A tyrosine on a β-strand of the target, a bacterial PqqD family protein, lies where a strand and a helix of a 69-residue minibinder meet. Its backbone pairs with the binder's strand and its ring touches the helix, while the binder's N-terminal loop reaches across the target's neighbouring helices. All structures and binding effects described here are model predictions, and experiments might show otherwise.

The target sequence is: MDLNKKVKFADMVFAQEVDGEMVLLDMNSENYFGLDAVGTDIWVAMQQKKNLQEVLESLLEQYDVEEEVIKQDLEAFVHKLVESGLVEVVA

The starting binder, which serves as the first lead, is: PRRPWKENGRKPGMEDVRISGEVLPSGSTLVRIEDEEGVVYEFEIDESNITIAMLIAAYEYRDIRKAQQ

The predicted pose of the binder on its target:
């Protein structure tokens, strides 16, 4: 995955954070998505940062984990979000 | 201090469940949530805005699931 890219968030997704975990409701697909604490930090970082590289850098500052592990897991998580229709990867 | 990346042996996680709502004649909304194992949870929410009712039910569902851990 090209980390210079960013994500576009799907329309009609309502998000609420509860005790550090995000609840997402996609009104178009009628699906509920519950993110754990790490998934929530990724979701929030994607809304605040310019691209996935900056998201990765933000996570490296917060989490005690090797860069290659975070990169692989971030890519896997973003792919899940794309498959669920919650985001698109864009330039 | 930095946080551990894995929590309960899990990497970044996402639960994906089906949710639907029907506004009843009473003005309440019946919300159904079907989890990944096919178990159905039903909530009657005292709210006629279907989007708001589904959000409330999703929140209650999350609390139930966390209490089951």
């Amino acid at each position: 995955m090209d980390l210079n890219k960013k994500v576009k968030f799907a329309d009609m997704v309502f998000a609420q954070e509860v005790d550090g975990e995000m609840v997402l409701l996609d009104m178009n697909s009628e699906n509920y998505f519950g993110l754990d604490a790490v998934g929530t930090d990724i979701w929030v970082a994607m809304q605040q940062k310019k691209n996935l590289q900056e998201v990765l850098e933000s996570l490296l500052e917060q989490y005690d984990v090797e860069e290659e592990v975070i990169k692989q897991d971030l890519e896997a998580f973003v792919h899940k979000l794309v498959e669920s229709g919650l985001v698109e990867v864009v330039a | 201090p930095r946080r551990p990346w894995k929590e309960n042996g899990r990497k970044p996680g996402m639960e994906d469940v089906r949710i639907s709502g029907e506004v009843l004649p009473s003005g309440s909304t019946l919300v159904r949530i079907e989890d990944e194992e096919g178990v159905v949870y039903e909530f009657e929410i005292d709210e006629s805005n279907i989007t708001i009712a589904m959000l409330i039910a999703a929140y209650e569902y999350r609390d139930i699931r966390k209490a089951q851990q």

With P12->R/R18->E installed, the first trial gives a binder predicted to be inferior to the starting design. In the binder's loop, P12 rests among target V38, I42, D73 and F77, whereas R18, on the strand, only grazes target E30 and N31. The variant cannot be placed reliably on the target, so its contacts are unknown. A long, charged arginine may suit the largely hydrophobic proline site poorly, but the two replacements cannot be judged separately, and neither is kept.

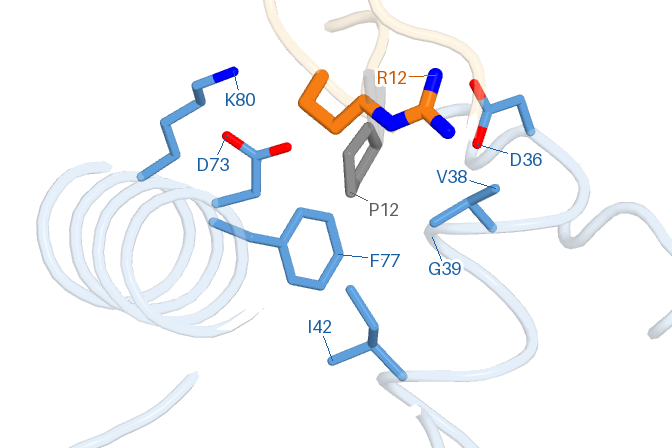
P12->R, with the old side chain in gray, the new one in orange, and target residues including V38, I42, D73 and F77 in blue. Here and below, any dashes link polar atoms that lie close in one sampled model; the text counts only contacts that most of the models share.

In the second trial, the model estimates that R62->H greatly boosts binding. From the binder's helix, the arginine forms a salt bridge with target E21, lies against V18 and hydrogen-bonds to that valine's backbone. Histidine holds E21 through a hydrogen bond and contacts both V18 and V23, suggesting that a compact polar ring fits these valines better than a long, flexible chain. Elsewhere, binder D16 and V17 gain hydrogen bonds to target S84 and N31, respectively, and binder Y59 leaves target V18. This variant becomes the current lead.

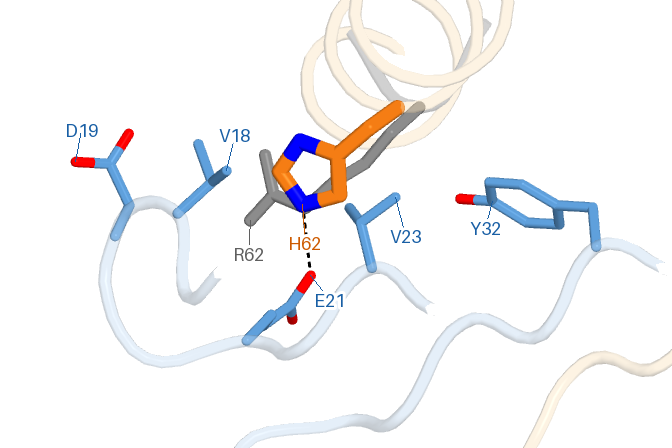
R62->H beside target V18, E21 and V23.

M54->G, the third trial, is a large predicted loss for binding. The methionine extends from the binder's helix onto target L25 and M27, and the glycine variant has no dependable bound arrangement. Removing the side chain probably uncovers this hydrophobic patch, and glycine may also loosen the helix. M54 stays.

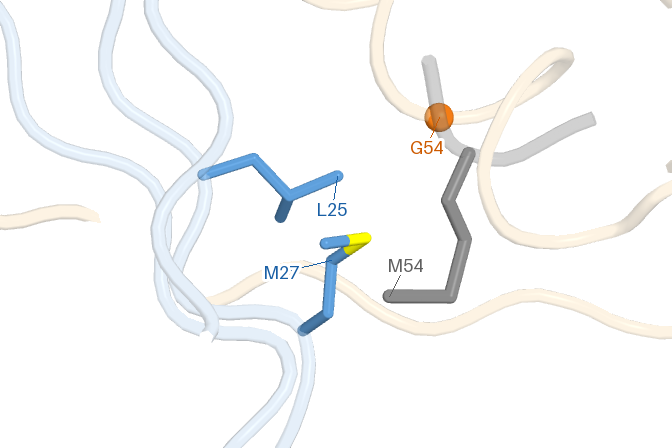
M54->G with target L25 and M27.

The fourth trial assesses R3->K/A58->F, and the modelled binder falls far short of the current lead. In the loop, lysine preserves the arginine's salt bridge to target D41 and its backbone bonds to Q62 and D64, but loses the hydrogen bond to Y63. In the helix, A58 touches target Y32, the central tyrosine, while phenylalanine also reaches V23 and F33. The binder's strand meanwhile loses hydrogen bonds to target N31 and S84. The bulky ring may wedge the surfaces out of alignment, although its effect is not isolated. Both replacements are dropped.

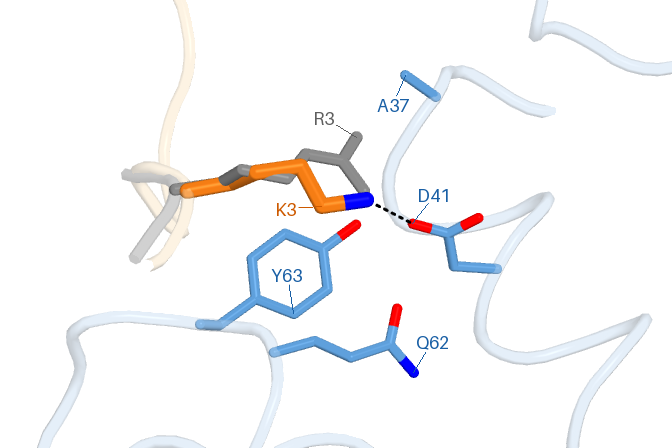
R3->K near target D41, Q62 and Y63.

Variant I19->E/T51->S, in the fifth trial, behaves in the model as a severely compromised binder. On the strand, I19 lies against target L25, E30, N31 and Y32, but glutamate retains only the backbone bond to E30. On the helix, T51 contacts target F14 and M27, whereas serine merely skims L25 and M27. Both replacements remove nonpolar surface, and one brings a negative charge close to target E30, so either could contribute. The current lead is unchanged.

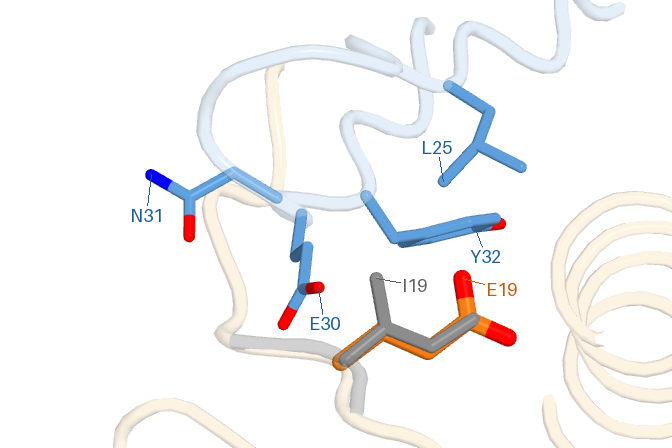
I19->E among target L25, E30, N31 and Y32.

Swapped into the current lead in the sixth trial, V17->A strongly boosts predicted binding. Either residue at this strand position pairs with the backbone of target Y32 and rests against that tyrosine. With alanine, the strand gives up hydrogen bonds to target N31 and S84, and binder Y59 shifts from target V23 to V18. These contacts do not readily explain the gain, though a smaller side chain may let the binder settle more comfortably around the tyrosine. The same hydrogen bonds disappear in the fourth and fifth trials, so their loss alone is unlikely to explain those setbacks. A17 joins H62 in the current lead.

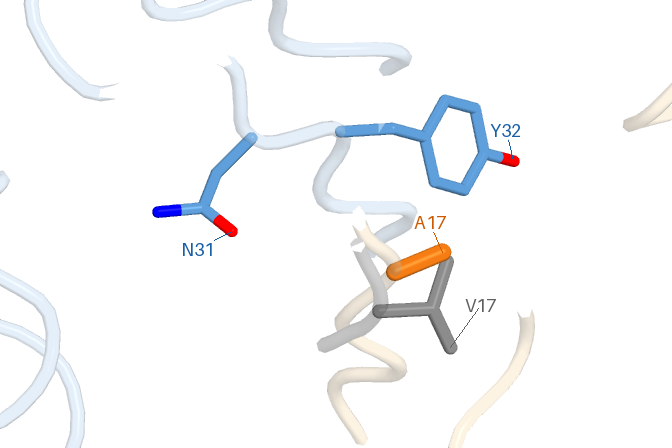
V17->A next to target N31 and Y32.

With A58->G installed, the seventh trial yields a binder expected to be about equivalent to the current lead. The alanine's contact with target Y32 dwindles to a faint touch on V23 and Y32. Its methyl group therefore seems to contribute little, consistent with a helix position that tolerates small residues but may lack room for phenylalanine. A58 is retained.

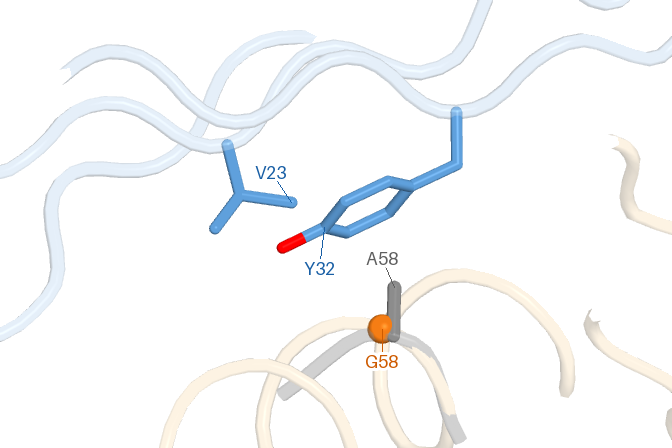
A58->G with target V23 and Y32.

For the eighth trial, the model estimates that E7->I leaves binding essentially unchanged. The glutamate in the binder's loop has no stable partner, while isoleucine reaches target V38. However, binder P12 loses contact with target F77, and binder R2 loses its hydrogen bond to the backbone of target Y63. These effects may cancel, and the replacement is not kept.

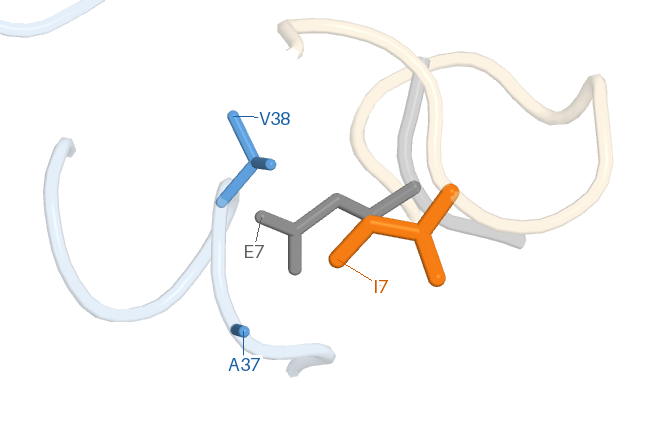
E7->I near target A37 and V38.

A17->E, the ninth trial, is a large loss for computed binding. Glutamate maintains the alanine's backbone pairing and contact with target Y32, and the only bond lost is the distant one from binder R2 to target Y63, so the contacts say little about the cause. Since both valine and glutamate fare much worse than alanine, space here is plausibly limited, and partly burying a charge could add to the cost. A17 remains.

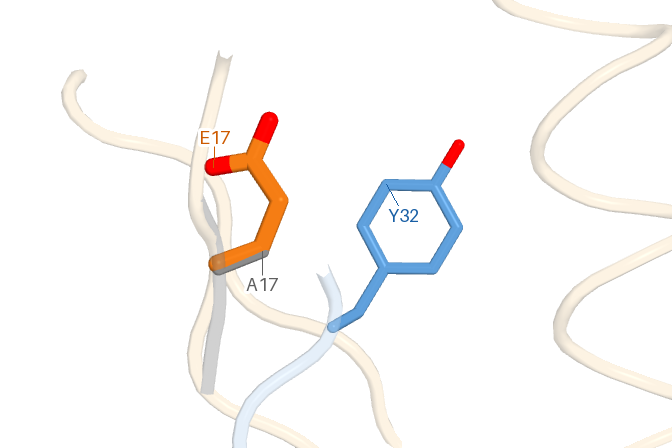
A17->E against target Y32.

The tenth trial assesses K6->N, and the binder is predicted to perform like the current lead. This loop lysine only brushes target V69 and D73, and asparagine brushes D73 alone. With no salt bridge to lose, the positive charge appears dispensable. The current lead stands.

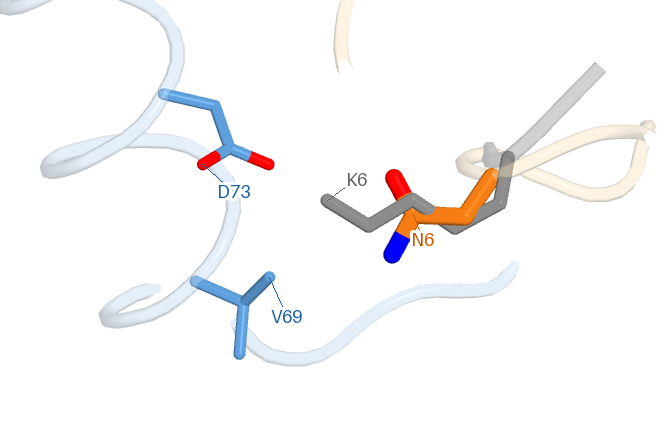
K6->N with target V69 and D73.

Variant P4->Y, in the eleventh trial, behaves in the model much as the current lead does. Proline makes only glancing contact with target Y63, and tyrosine adds just a light touch on V38. The ring apparently finds no pocket from this part of the loop, and P4 is kept.

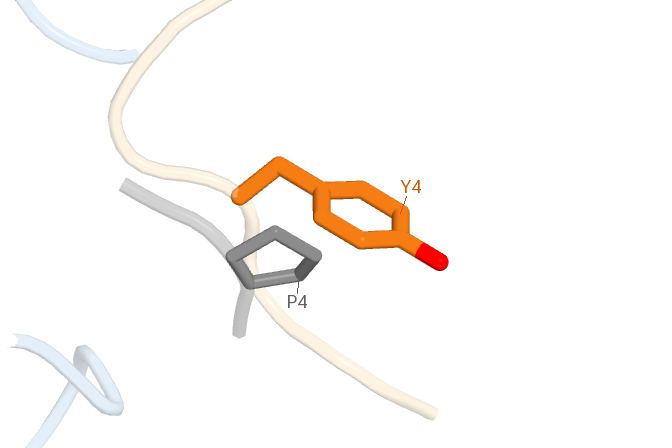
P4->Y, with no target residue near enough to be drawn.

Introduced in the twelfth trial, R2->N does not appreciably alter predicted binding. Near the binder's N-terminus, the arginine runs along target E61 through D64, forms a salt bridge with D64 and hydrogen-bonds to the backbones of L60 and Y63. Asparagine scarcely reaches Q62 and D64, and binder K11 also loses contact with target D73. Exposed polar interactions compete with water, which may explain why so extensive a network is worth so little. R2 stays.

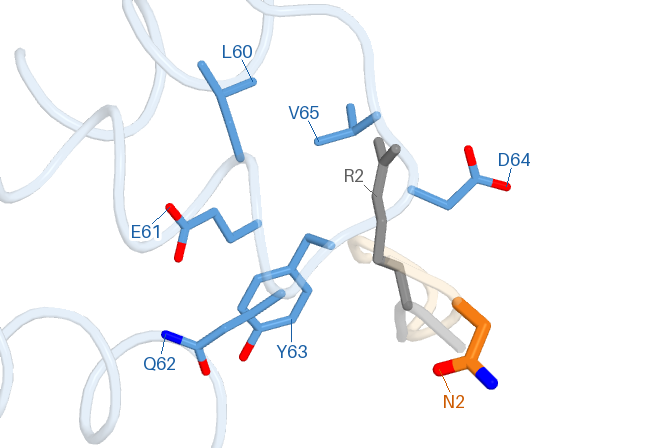
R2->N alongside target residues L60 to V65.

With W5->F installed in the thirteenth trial, the binder is predicted to match the current lead. The loop tryptophan sits in a hydrophobic pocket lined by target V38, L59, Y63, V65 and I70, and hydrogen-bonds to D73. Phenylalanine loses that bond and the contacts with L59 and I70, while binder K11 again parts from target D73. The smaller ring seems to cover enough of the pocket, but it is not carried forward.

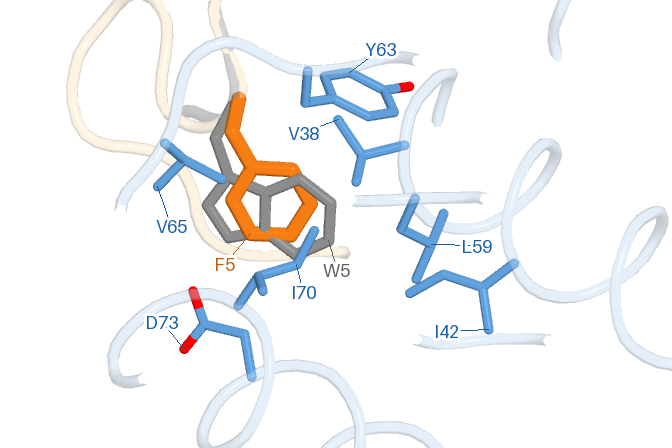
W5->F amid target V38, L59, Y63, V65, I70 and D73.

In the fourteenth trial, the model estimates that P4->V makes no real difference to binding. Like proline, valine stays at the fringe of target Y63, and it also grazes V38. Binder R3 loses its hydrogen bond to target Y63 at no evident cost, which hints that losing this bond is not the main problem in the fourth trial. The current lead keeps its proline.

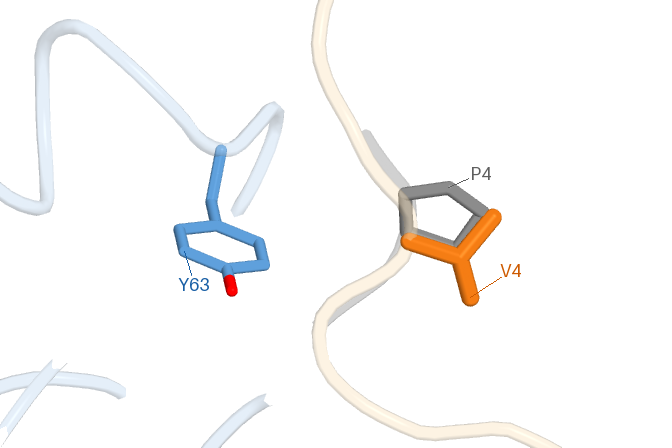
P4->V beside target Y63.

R2->H/P4->I, the fifteenth trial, is computed to be binding-neutral. Histidine reduces the arginine's network to a slight contact with target Q62, and isoleucine, much like proline, remains at the margin of the target, skimming V38 and Y63. Binder R3 loses its hydrogen bonds to target Q62, Y63 and D64, while binder E15 gains contact with target Y32 and G34, including a hydrogen bond to the tyrosine. Either the strand compensates or the tip of the loop contributes little. Neither replacement is adopted.

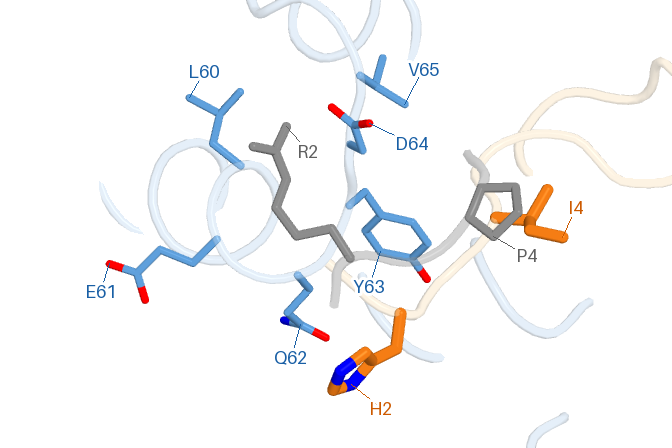
R2->H/P4->I with target residues L60 to V65.

The sixteenth trial assesses K11->G/Y59->I, and the modelled binder outperforms the current lead. In the loop, K11 leans on target D73, whereas glycine hardly meets D36 and D73. In the helix, isoleucine preserves the tyrosine's contact with target V18 and adds Q16, although binder L55 loses target F14. A branched aliphatic side chain may fit this strand surface better, or glycine may relax the loop ahead of binder P12, and the trial cannot distinguish these explanations. Both replacements enter the current lead.

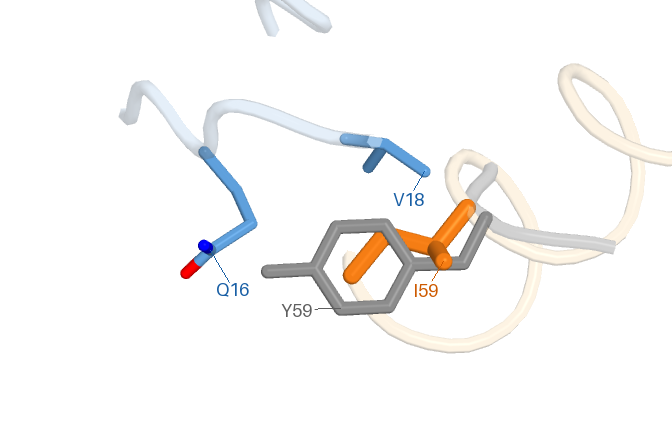
Y59->I against target Q16 and V18.

Variant T51->V, in the seventeenth trial, behaves as a predicted equivalent of the current lead. Valine resembles threonine in shape and meets the same target residues, F14 and M27, suggesting that the hydroxyl is unnecessary at this helix position. Binder R18 loses hydrogen bonds to target S29 and N31 without apparent penalty. T51 is retained.

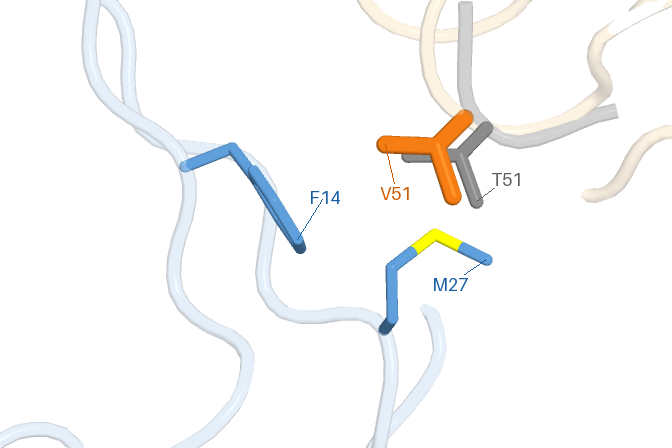
T51->V with target F14 and M27.

Swapped into the current lead in the eighteenth trial, W5->L leaves expected binding about the same. Leucine still contacts target V38, Y63, V65 and I70, but gives up I42, L59 and D73, including the hydrogen bond. Together with the phenylalanine result, this implies that the pocket accepts several sizeable hydrophobic side chains, aromatic or not. W5 stays.

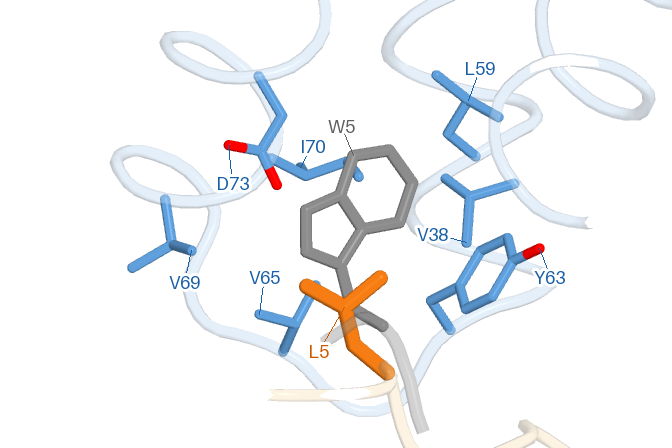
W5->L among target V38, L59, Y63, V65, I70 and D73.

The best design of the series carries K11->G/V17->A/Y59->I/R62->H. It has a confidently modelled interface and is predicted to bind far better than the starting design.

Its sequence is: PRRPWKENGRGPGMEDARISGEVLPSGSTLVRIEDEEGVVYEFEIDESNITIAMLIAAIEYHDIRKAQQ

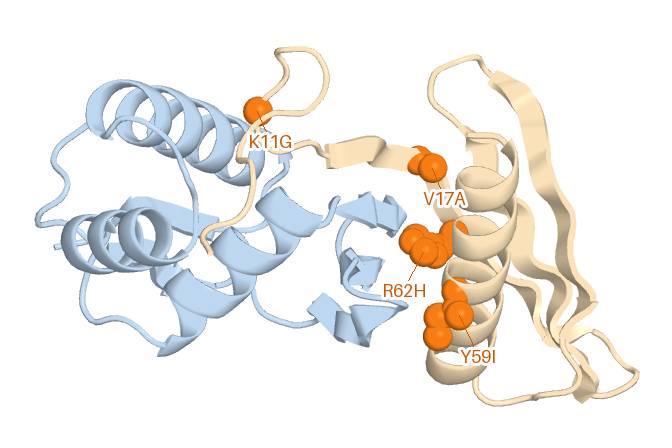
The whole final complex, with the target in pale blue, the binder in pale orange and the side chains that differ from the start as orange spheres.

For this target, the predictions favor a binder strand whose positions 15, 17 and 19 pair with the backbone of target G34, Y32 and E30, with hydrophobic side chains on either side. Binder M54 covers target L25 and M27, supported by binder I19, while binder P12 and the untested M14 meet the target's helices. The clearest preferences are for a small alanine at binder position 17 and a histidine at 62, facing target V18, E21 and V23. Glycine at 11 and isoleucine at 59 are favored as a pair. Position 5 accepts tryptophan, phenylalanine or leucine, 51 accepts threonine or valine, and 58 accepts alanine or glycine, while loop positions 2, 4, 6 and 7 tolerate every replacement tried.

The predictions argue against stripping the side chain from binder position 54 or putting a larger or acidic one at 17. Less certainly, because the evidence comes from paired replacements, they also disfavor charge at 12 or 19 and a bulky ring at 58, beside the target's central tyrosine.